# Reading the interface between a minibinder and an acyl carrier protein

The target was an acyl carrier protein from Paenibacillus, and the binder was a helical miniprotein of 92 residues.

Target sequence: MMTKSEIKSLIEGILDGVLEQNNQQYDLDQELGQLGLDSMKSVALVIDLEEQFDIIFEDEELLVENFSSLQKIIEIVECKLTGAK

Starting binder: SEEEEEEEEIEEGIAFFEFLLKKAKKAIRKMKENGATELDFRRLQRYLLWMNLVREQLEKKGVSLSEEDMRDFREIKEFFREVAKKIEEEAQ

Computed backbone of the complex, before any changes:
């Protein structure tokens, strides 16, 4: 269905909107909190991800660690899209 | 300063409430066009929960949302109740 490259590109676009960046290049392991991702922006990120990928994160999945870097976001989105646990 | 930090928190709260309104309205349009799915319902429920929490936080700071935003919020809640009732009837 969607390639990892397409998923990554869509997530980067969402991060640009949430963090008010313009075509920012995100290293996979960079801590997004250092780029200004706070609690409120993290909720906006979750909502935008759910909307973009037509998924819903369970309460147990809404952990700071899961959204702390581009790599982590790619991992949890891929997990939800495949149904893997 | 503390005054600048509080003003920023209020502005962010209002902006976040309006962001949630936009998302809720989009979800409602989808539900009306395509029928409500369980996923759509759960998203709308979560948006309403967050909108209410933000409204309460703003209210504690003496800030009221606009009449337009409050009207939209009430209409969204009304729609949510209608969908919830319909889903329960279909689960019978």
């Amino acid at each position: 269905m969607m390639t990892k490259s397409e998923i990554k590109s869509l997530i980067e676009g969402i991060l640009d909107g949430v963090l008010e960046q313009n075509n920012q290049q995100y290293d996979l392991d960079q801590e997004l909190g250092q780029l200004g991702l706070d609690s409120m922006k993290s909720v906006a990120l979750v909502i935008d991800l759910e909307e973009q990928f037509d998924i819903i994160f369970e309460d147990e999945e809404l952990l700071v660690e899961n959204f702390s870097s581009l790599q982590k976001i790619i991992e949890i989105v891929e997990c939800k899209l495949t149904g893997a646990k | 300063s503390e005054e600048e930090e509080e003003e920023e928190e209020i502005e962010e709260g209002i902006a976040f409430f309006e962001f949630l309104l936009k998302k809720a309205k989009k979800a409602i349009r989808k539900m009306k066009e395509n029928g409500a799915t369980e996923l759509d319902f759960r998203r709308l429920q979560r948006y309403l929960l967050w909108m209410n929490l933000v409204r309460e936080q703003l209210e504690k700071k003496g800030v009221s949302l606009s009449e337009e935003d409050m009207r939209d919020f009430r209409e969204i809640k009304e729609f949510f109740r209608e969908v919830a009732k319909k889903i329960e009837e279909e689960a019978q």

Every structure and binding outcome described here was computed, and none was measured.

The starting design lay against the target with its first two helices. On helix 1, Phe16 and Phe19 covered the target's Met40, Val43, Ala44 and Ile47, while Lys23, Lys26 and Lys30 paired with nearby acidic residues. On helix 2, Tyr47 and Trp50 reached the same hydrophobic patch, while Leu39, Arg42, Arg43 and Arg46 met the target's stretch from Glu50 to Glu58.

Each round altered the best design so far, called the reference. Substituted residues always belong to the binder, and the partners they touch belong to the target.

## Round 1: G13L/W50Y

Gly13, on helix 1, only grazed the target's Met40, while Trp50, on helix 2, rested on Val43 and Ile47. The double substitution was classified as affinity-enhancing in the prediction and became the reference.

Leu13 packed against Met40, and Tyr50 kept the tryptophan's partners. Leucine probably supplied nonpolar surface that glycine lacked, and it also favors a helix, although neither change was tested alone.

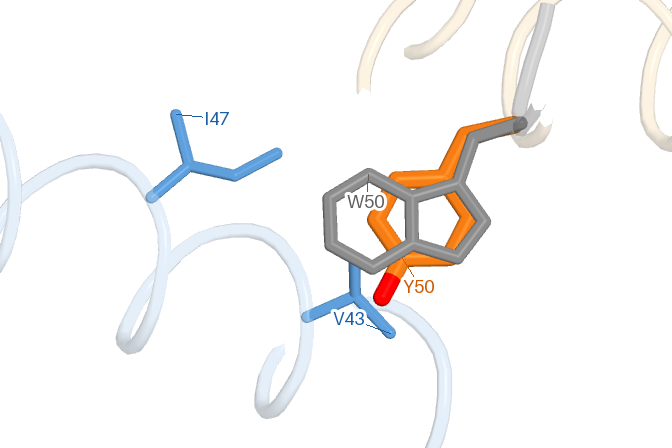
W50Y beside the target's Val43 and Ile47, with the old side chain gray, the new one orange and target residues blue. The close-ups each come from a single predicted structure, whose polar contacts are dashed; the text follows the consensus of the predictions, so the two can differ.

## Round 2: L13K/F19A/Y47F

Leu13 touched the target's Met40, Phe19 lay across Ala44, Ile47 and Asp48, and Tyr47 met Ile47. This form of the binder was predicted to grip the target far less tightly and was discarded.

Phe47 still reached Ile47, but Lys13 hardly touched Met40 and Ala19 made no lasting contact. Uncovering the hydrophobic patch in both places was the likely cost.

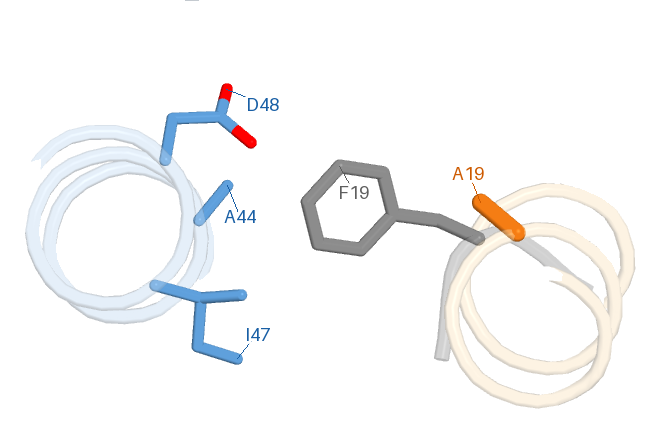
F19A with the target's Ala44, Ile47 and Asp48.

## Round 3: F16L/L39M/K61L

Phe16 covered the target's Met40, Val43 and Ala44, Leu39 leaned on Ile56, and Lys61 had no steady partner. According to the prediction, the variant bound about as well as the reference, which stayed in place.

Leu16 retained Met40 and Val43, Met39 touched Asp54 as well as Ile56, and Leu61 stayed clear. Positions 16 and 39 apparently tolerated these hydrophobic exchanges.

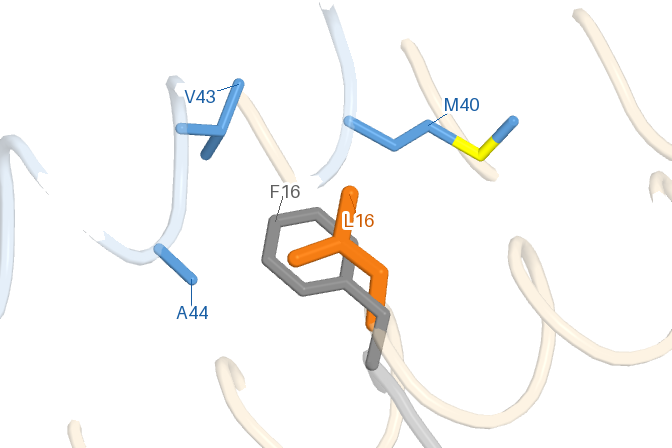
F16L with the target's Met40, Val43 and Ala44.

## Round 4: F19N/K30Y/L39V

Phe19 sat on the target's Ala44, Ile47 and Asp48, and Leu39 on Ile56, while Lys30 no longer had a steady contact. The binder bearing these substitutions was expected to engage the target much less tightly and was rejected.

It could not be placed reliably on the target. As in round 2, a small side chain had replaced Phe19, suggesting a need for bulk there, though the shorter Val39 or the new Tyr30 may have contributed.

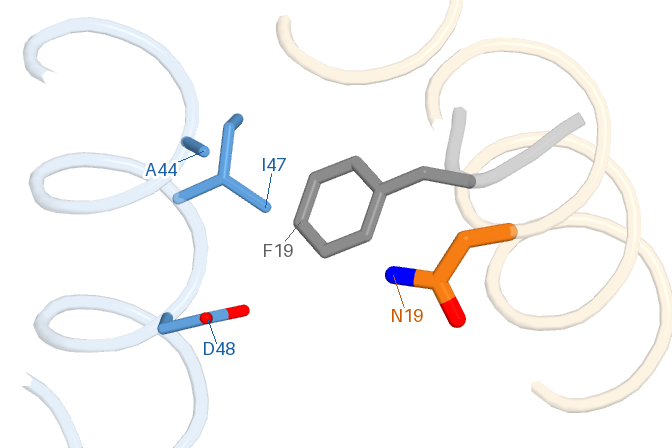
F19N with the target's Ala44, Ile47 and Asp48.

## Round 5: F16L/R43L/A84G

Phe16 packed on the target's Met40, Val43 and Ala44. Arg43 formed a salt bridge with Asp54 and a hydrogen bond to the Ile55 backbone, while Ala84, on helix 3, lay away from the interface. The variant was dropped, with far weaker predicted binding.

Leu16 reached only Met40. Leu43 packed against Glu50 and Ile56, but its side chain could not donate a hydrogen bond. Since F16L had been tolerated earlier, suspicion fell on that lost polar contact and on Gly84, which could loosen its helix.

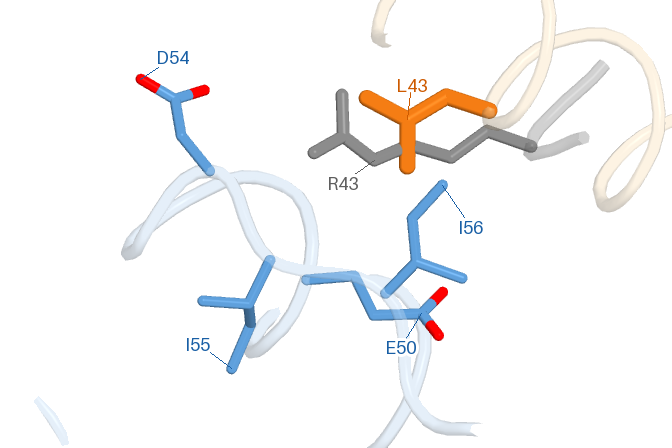
R43L with the target's Glu50, Asp54, Ile55 and Ile56.

## Round 6: K26E/R42E

Lys26 paired with the target's Glu51, while Arg42 paired with Glu58 and packed on Ile56. The prediction classified this pair as strongly affinity-reducing, and the reference stood.

No dependable bound arrangement emerged. Both substitutions put negative charge opposite an acidic surface, so repulsion was the probable cause.

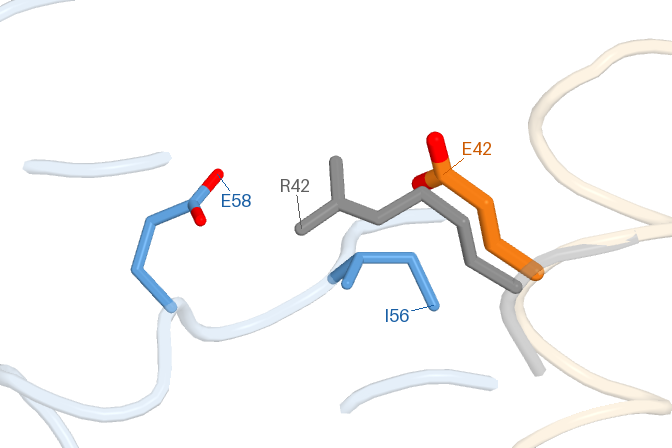
R42E with the target's Ile56 and Glu58.

## Round 7: E12Q/K23R/L39F

Glu12 brushed the target's Met40, and Leu39 touched Ile56. Lys23 packed on Ile47 and Glu51 and formed salt bridges with Asp48 and Glu51. This form gripped the target far less tightly in the model and was set aside.

Gln12 packed on Met40, Arg23 kept the salt bridges, and Phe39 spread across Asp54, Ile55 and Ile56. The binder's Asp40 now lay near the target's Asp54, a possible source of repulsion, but the contacts otherwise explained little.

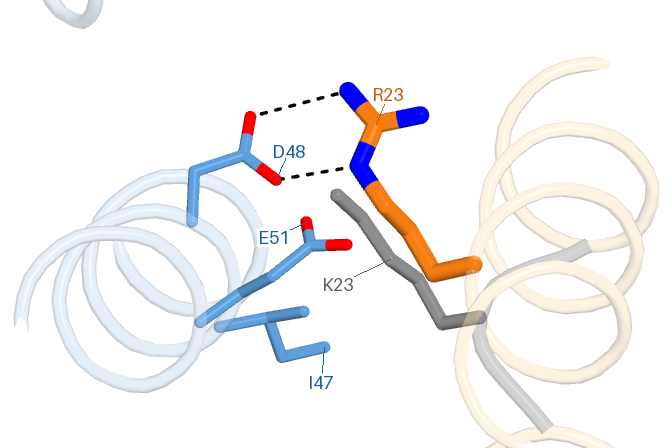
K23R with the target's Ile47, Asp48 and Glu51.

## Round 8: F16Q/L39F/R46Q

Phe16 covered the target's Met40, Val43 and Ala44, and Leu39 met Ile56. Arg46 paired with Glu50 and Asp59 and hydrogen-bonded to the Phe57 backbone. According to the prediction, the variant bound far worse than the reference, so it was not kept.

Its position on the target was uncertain. A polar residue on the hydrophobic patch, a bulkier residue at 39 and the loss of arginine's charge were all plausible causes.

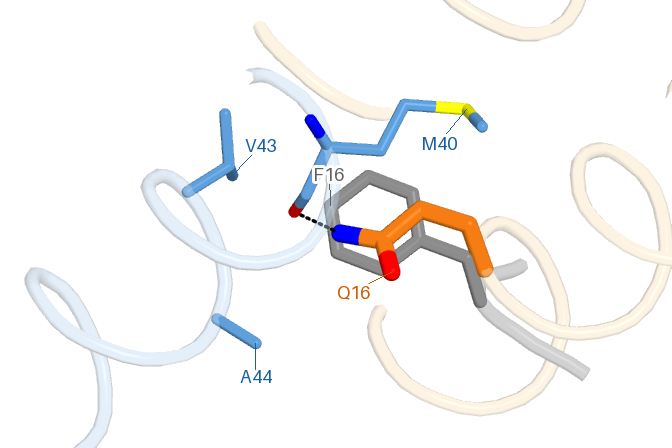
F16Q with the target's Met40, Val43 and Ala44.

## Round 9: R43Q/Y50F

Arg43 held the target's Asp54 side chain and Ile55 backbone, and Tyr50 rested on Val43 and Ile47. The binder bearing R43Q/Y50F was modelled as engaging the target about as tightly as the reference, which was retained.

Phe50 kept only Val43. Gln43 gave up the salt bridge but hydrogen-bonded to the backbone of Glu50 and Ile55, suggesting that a hydrogen-bond donor mattered more here than a charge.

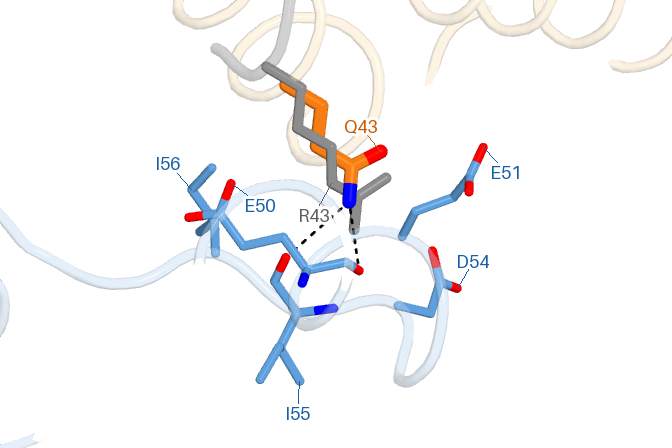
R43Q with the target's Glu50, Glu51, Asp54, Ile55 and Ile56.

## Round 10: L13D/R43L

Leu13 packed on the target's Met40, and Arg43 made its polar contacts with Asp54 and Ile55. This variant was dropped, as its computed binding was much weaker.

Asp13 scarcely reached Met40, and Leu43 again traded polar contacts for packing on Glu50 and Ile56. Both echoed earlier losses, and either could have been responsible.

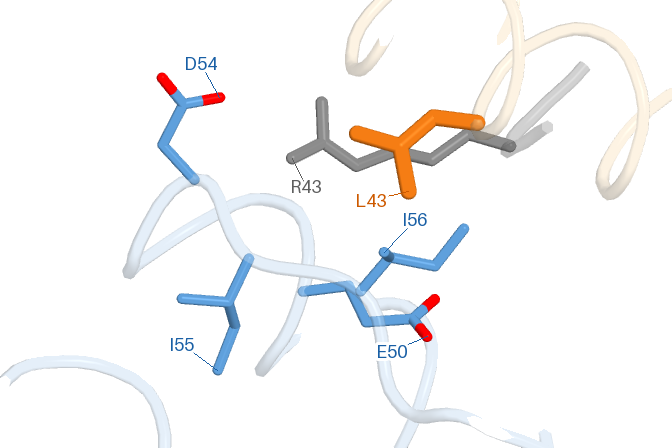
R43L with the target's Glu50, Asp54, Ile55 and Ile56.

## Round 11: E12R/Y47R

Glu12 made only glancing contact with the target's Met40, and Tyr47 packed on Ile47. The predicted classification was affinity-enhancing, and this variant became the reference.

Arg12 packed on Met40. Arg47 kept the packing on Ile47, hydrogen-bonded to its backbone and formed a salt bridge with Glu50. Arginine's long nonpolar stem and positive tip probably suited a hydrophobic patch ringed by acids.

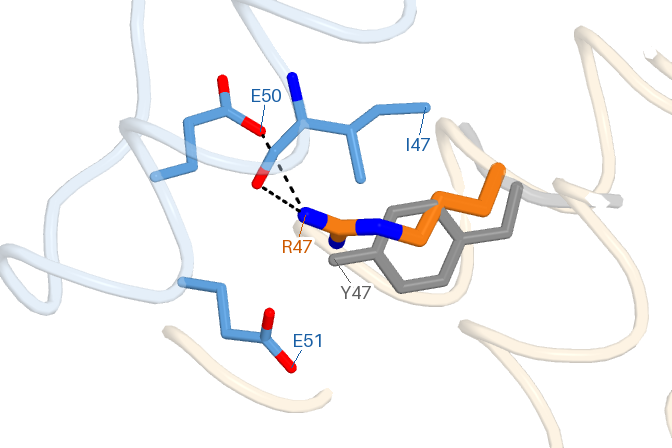
Y47R with the target's Ile47, Glu50 and Glu51.

## Round 12: F16L/F19W/R43Q

Phe16 touched the target's Met40 and Val43, and Phe19 covered Ala44, Ile47 and Asp48. Arg43 packed on Glu50 and Ile56 while bonding to Asp54 and the Ile55 backbone. This form was predicted to grip the target far more tightly and took over as the reference.

Leu16 and Trp19 kept their predecessors' partners, and Gln43 bonded to the Glu50 and Ile55 backbone. The binder's Leu20 now packed on Val43 and Ile47, and Arg12 paired with Asp38, although Lys26 lost its salt bridge. F16L and R43Q had each appeared in neutral variants, making the broader tryptophan ring a tempting explanation, but the combination may have mattered.

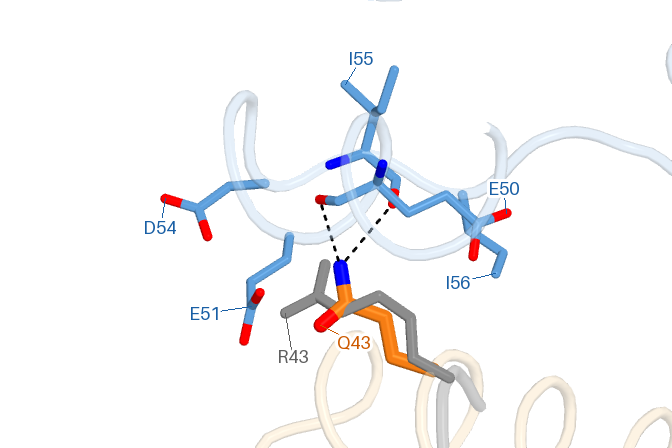
R43Q with the target's Glu50, Glu51, Asp54, Ile55 and Ile56.

## Round 13: E6I/E56D/E88A

The binder's Glu6, Glu56 and Glu88, one on each helix, had no steady target contacts. According to the prediction, the variant bound much like the reference, which remained unchanged.

The replacements also stayed off the target, which likely explained their lack of effect.

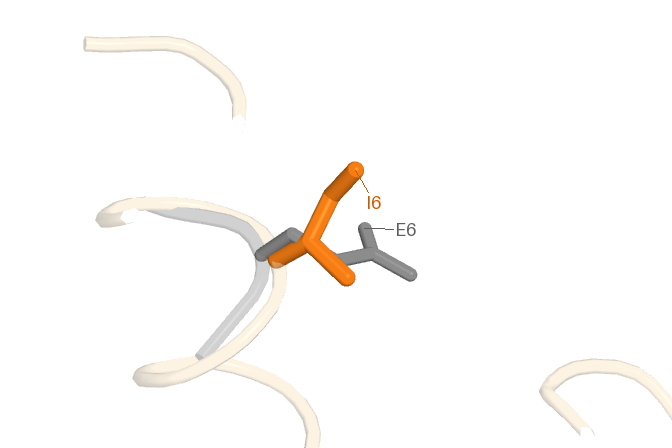
E6I, with no target residue near enough to draw.

## Round 14: L16M/L39K

Leu16 packed on the target's Met40 and Val43, and Leu39 on Asp54, Ile55 and Ile56. The binder bearing L16M/L39K was expected to engage the target far less tightly and was rejected.

Met16 lost Val43. Lys39 touched Asp54 and hydrogen-bonded to its backbone but left both isoleucines. Elsewhere, the salt bridges from Arg12 to Asp38 and from Arg46 to Asp59 disappeared. Added positive charge apparently could not make up for these losses.

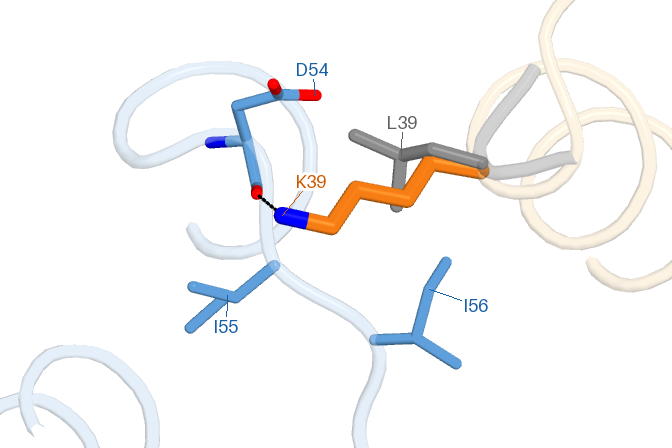
L39K with the target's Asp54, Ile55 and Ile56.

## Round 15: E2L/E11D

Glu2 and Glu11, on helix 1, made no lasting contact with the target. The variant brought no appreciable gain or loss in predicted binding and was not adopted.

Leu2 and Asp11 likewise found no partners, consistent with tolerant positions outside the interface.

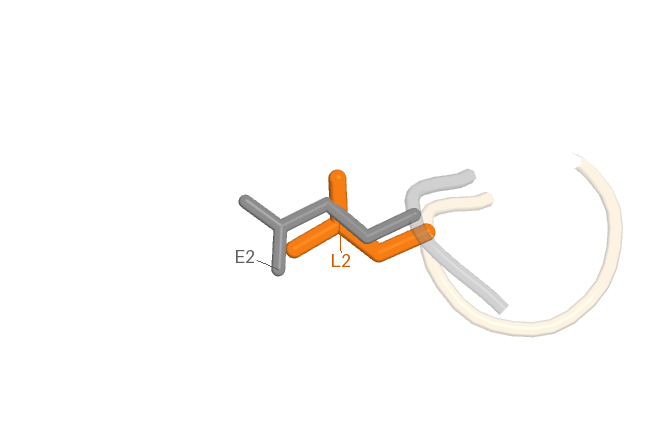
E2L, with no target residue near enough to draw.

## Round 16: F41Y/V54A/V83A

The binder's Phe41 and Val54, on helix 2, and Val83, on helix 3, had no steady target partners. The prediction classified the set as affinity-reducing, so the reference was kept.

None of the new residues engaged the target, though the binder's Leu20 lost the target's Val43. Trimming the valines may have disturbed the binder's own packing, but the contacts did not establish this.

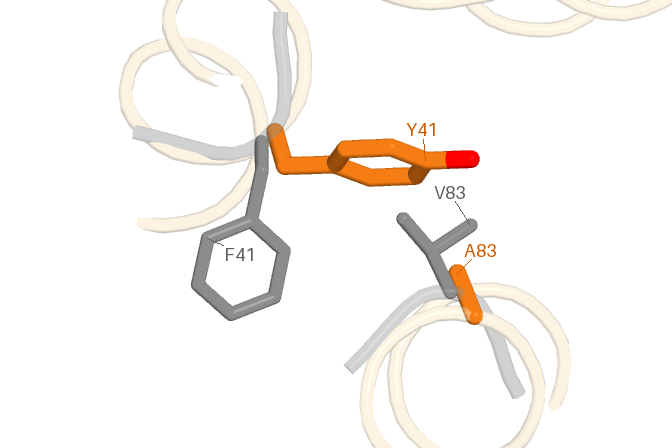
F41Y and V83A, with no target residue near enough to draw.

## Round 17: E9V/L13N/R47M

Glu9 and Leu13 both packed on the target's Met40, and Arg47 by now simply packed on Ile47. This form gripped the target less tightly in the model and was discarded.

Met47 preserved the Ile47 contact, but Val9 and Asn13 only skimmed Met40. Poorer coverage of that methionine was a likely cause, perhaps alongside the lost positive charge.

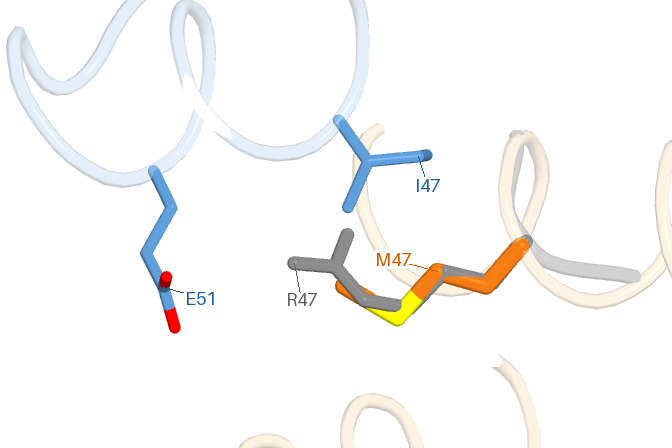
R47M with the target's Ile47 and Glu51.

## The resulting design

The best design came from round 12 and carried E12R/G13L/F16L/F19W/R43Q/Y47R/W50Y. It was predicted to bind far better than the starting design, with a confidently modelled interface.

Final binder: SEEEEEEEEIERLIALFEWLLKKAKKAIRKMKENGATELDFRQLQRRLLYMNLVREQLEKKGVSLSEEDMRDFREIKEFFREVAKKIEEEAQ

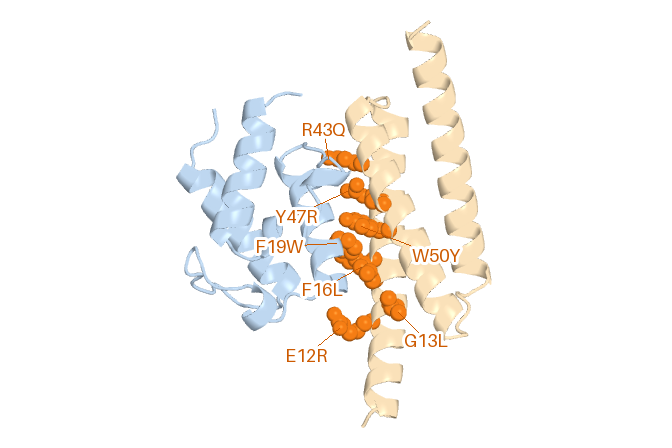
The final complex, with the target pale blue, the binder pale orange and side chains that differ from the start shown as orange spheres.

## What this target wants from a binder

The predictions favored thorough coverage of the target's Met40, Val43, Ala44 and Ile47. The binder supplied it with leucines at 13, 16 and 20, a large aromatic at 19, Tyr50, and the stems of Glu9, Arg12 and Arg47. Leu39 and Arg42 added packing on the loop around the target's Ile56.

Around that patch, the predictions favored positive side chains facing the target's acids: Arg12 at Asp38, Lys23 at Asp48 and Glu51, and Arg46 at Glu50 and Asp59. Position 43 appeared to need a hydrogen-bond donor for the target's backbone, either glutamine or arginine.

Variants fared worse in the predictions when they carried polar residues at 13, small ones at 19, leucine at 43, glutamates at 26 and 42, or valine, phenylalanine or lysine at 39. Shrinking the binder's hydrophobic residues away from the interface also looked risky. Because substitutions always came in groups, these preferences remain inferences about individual positions.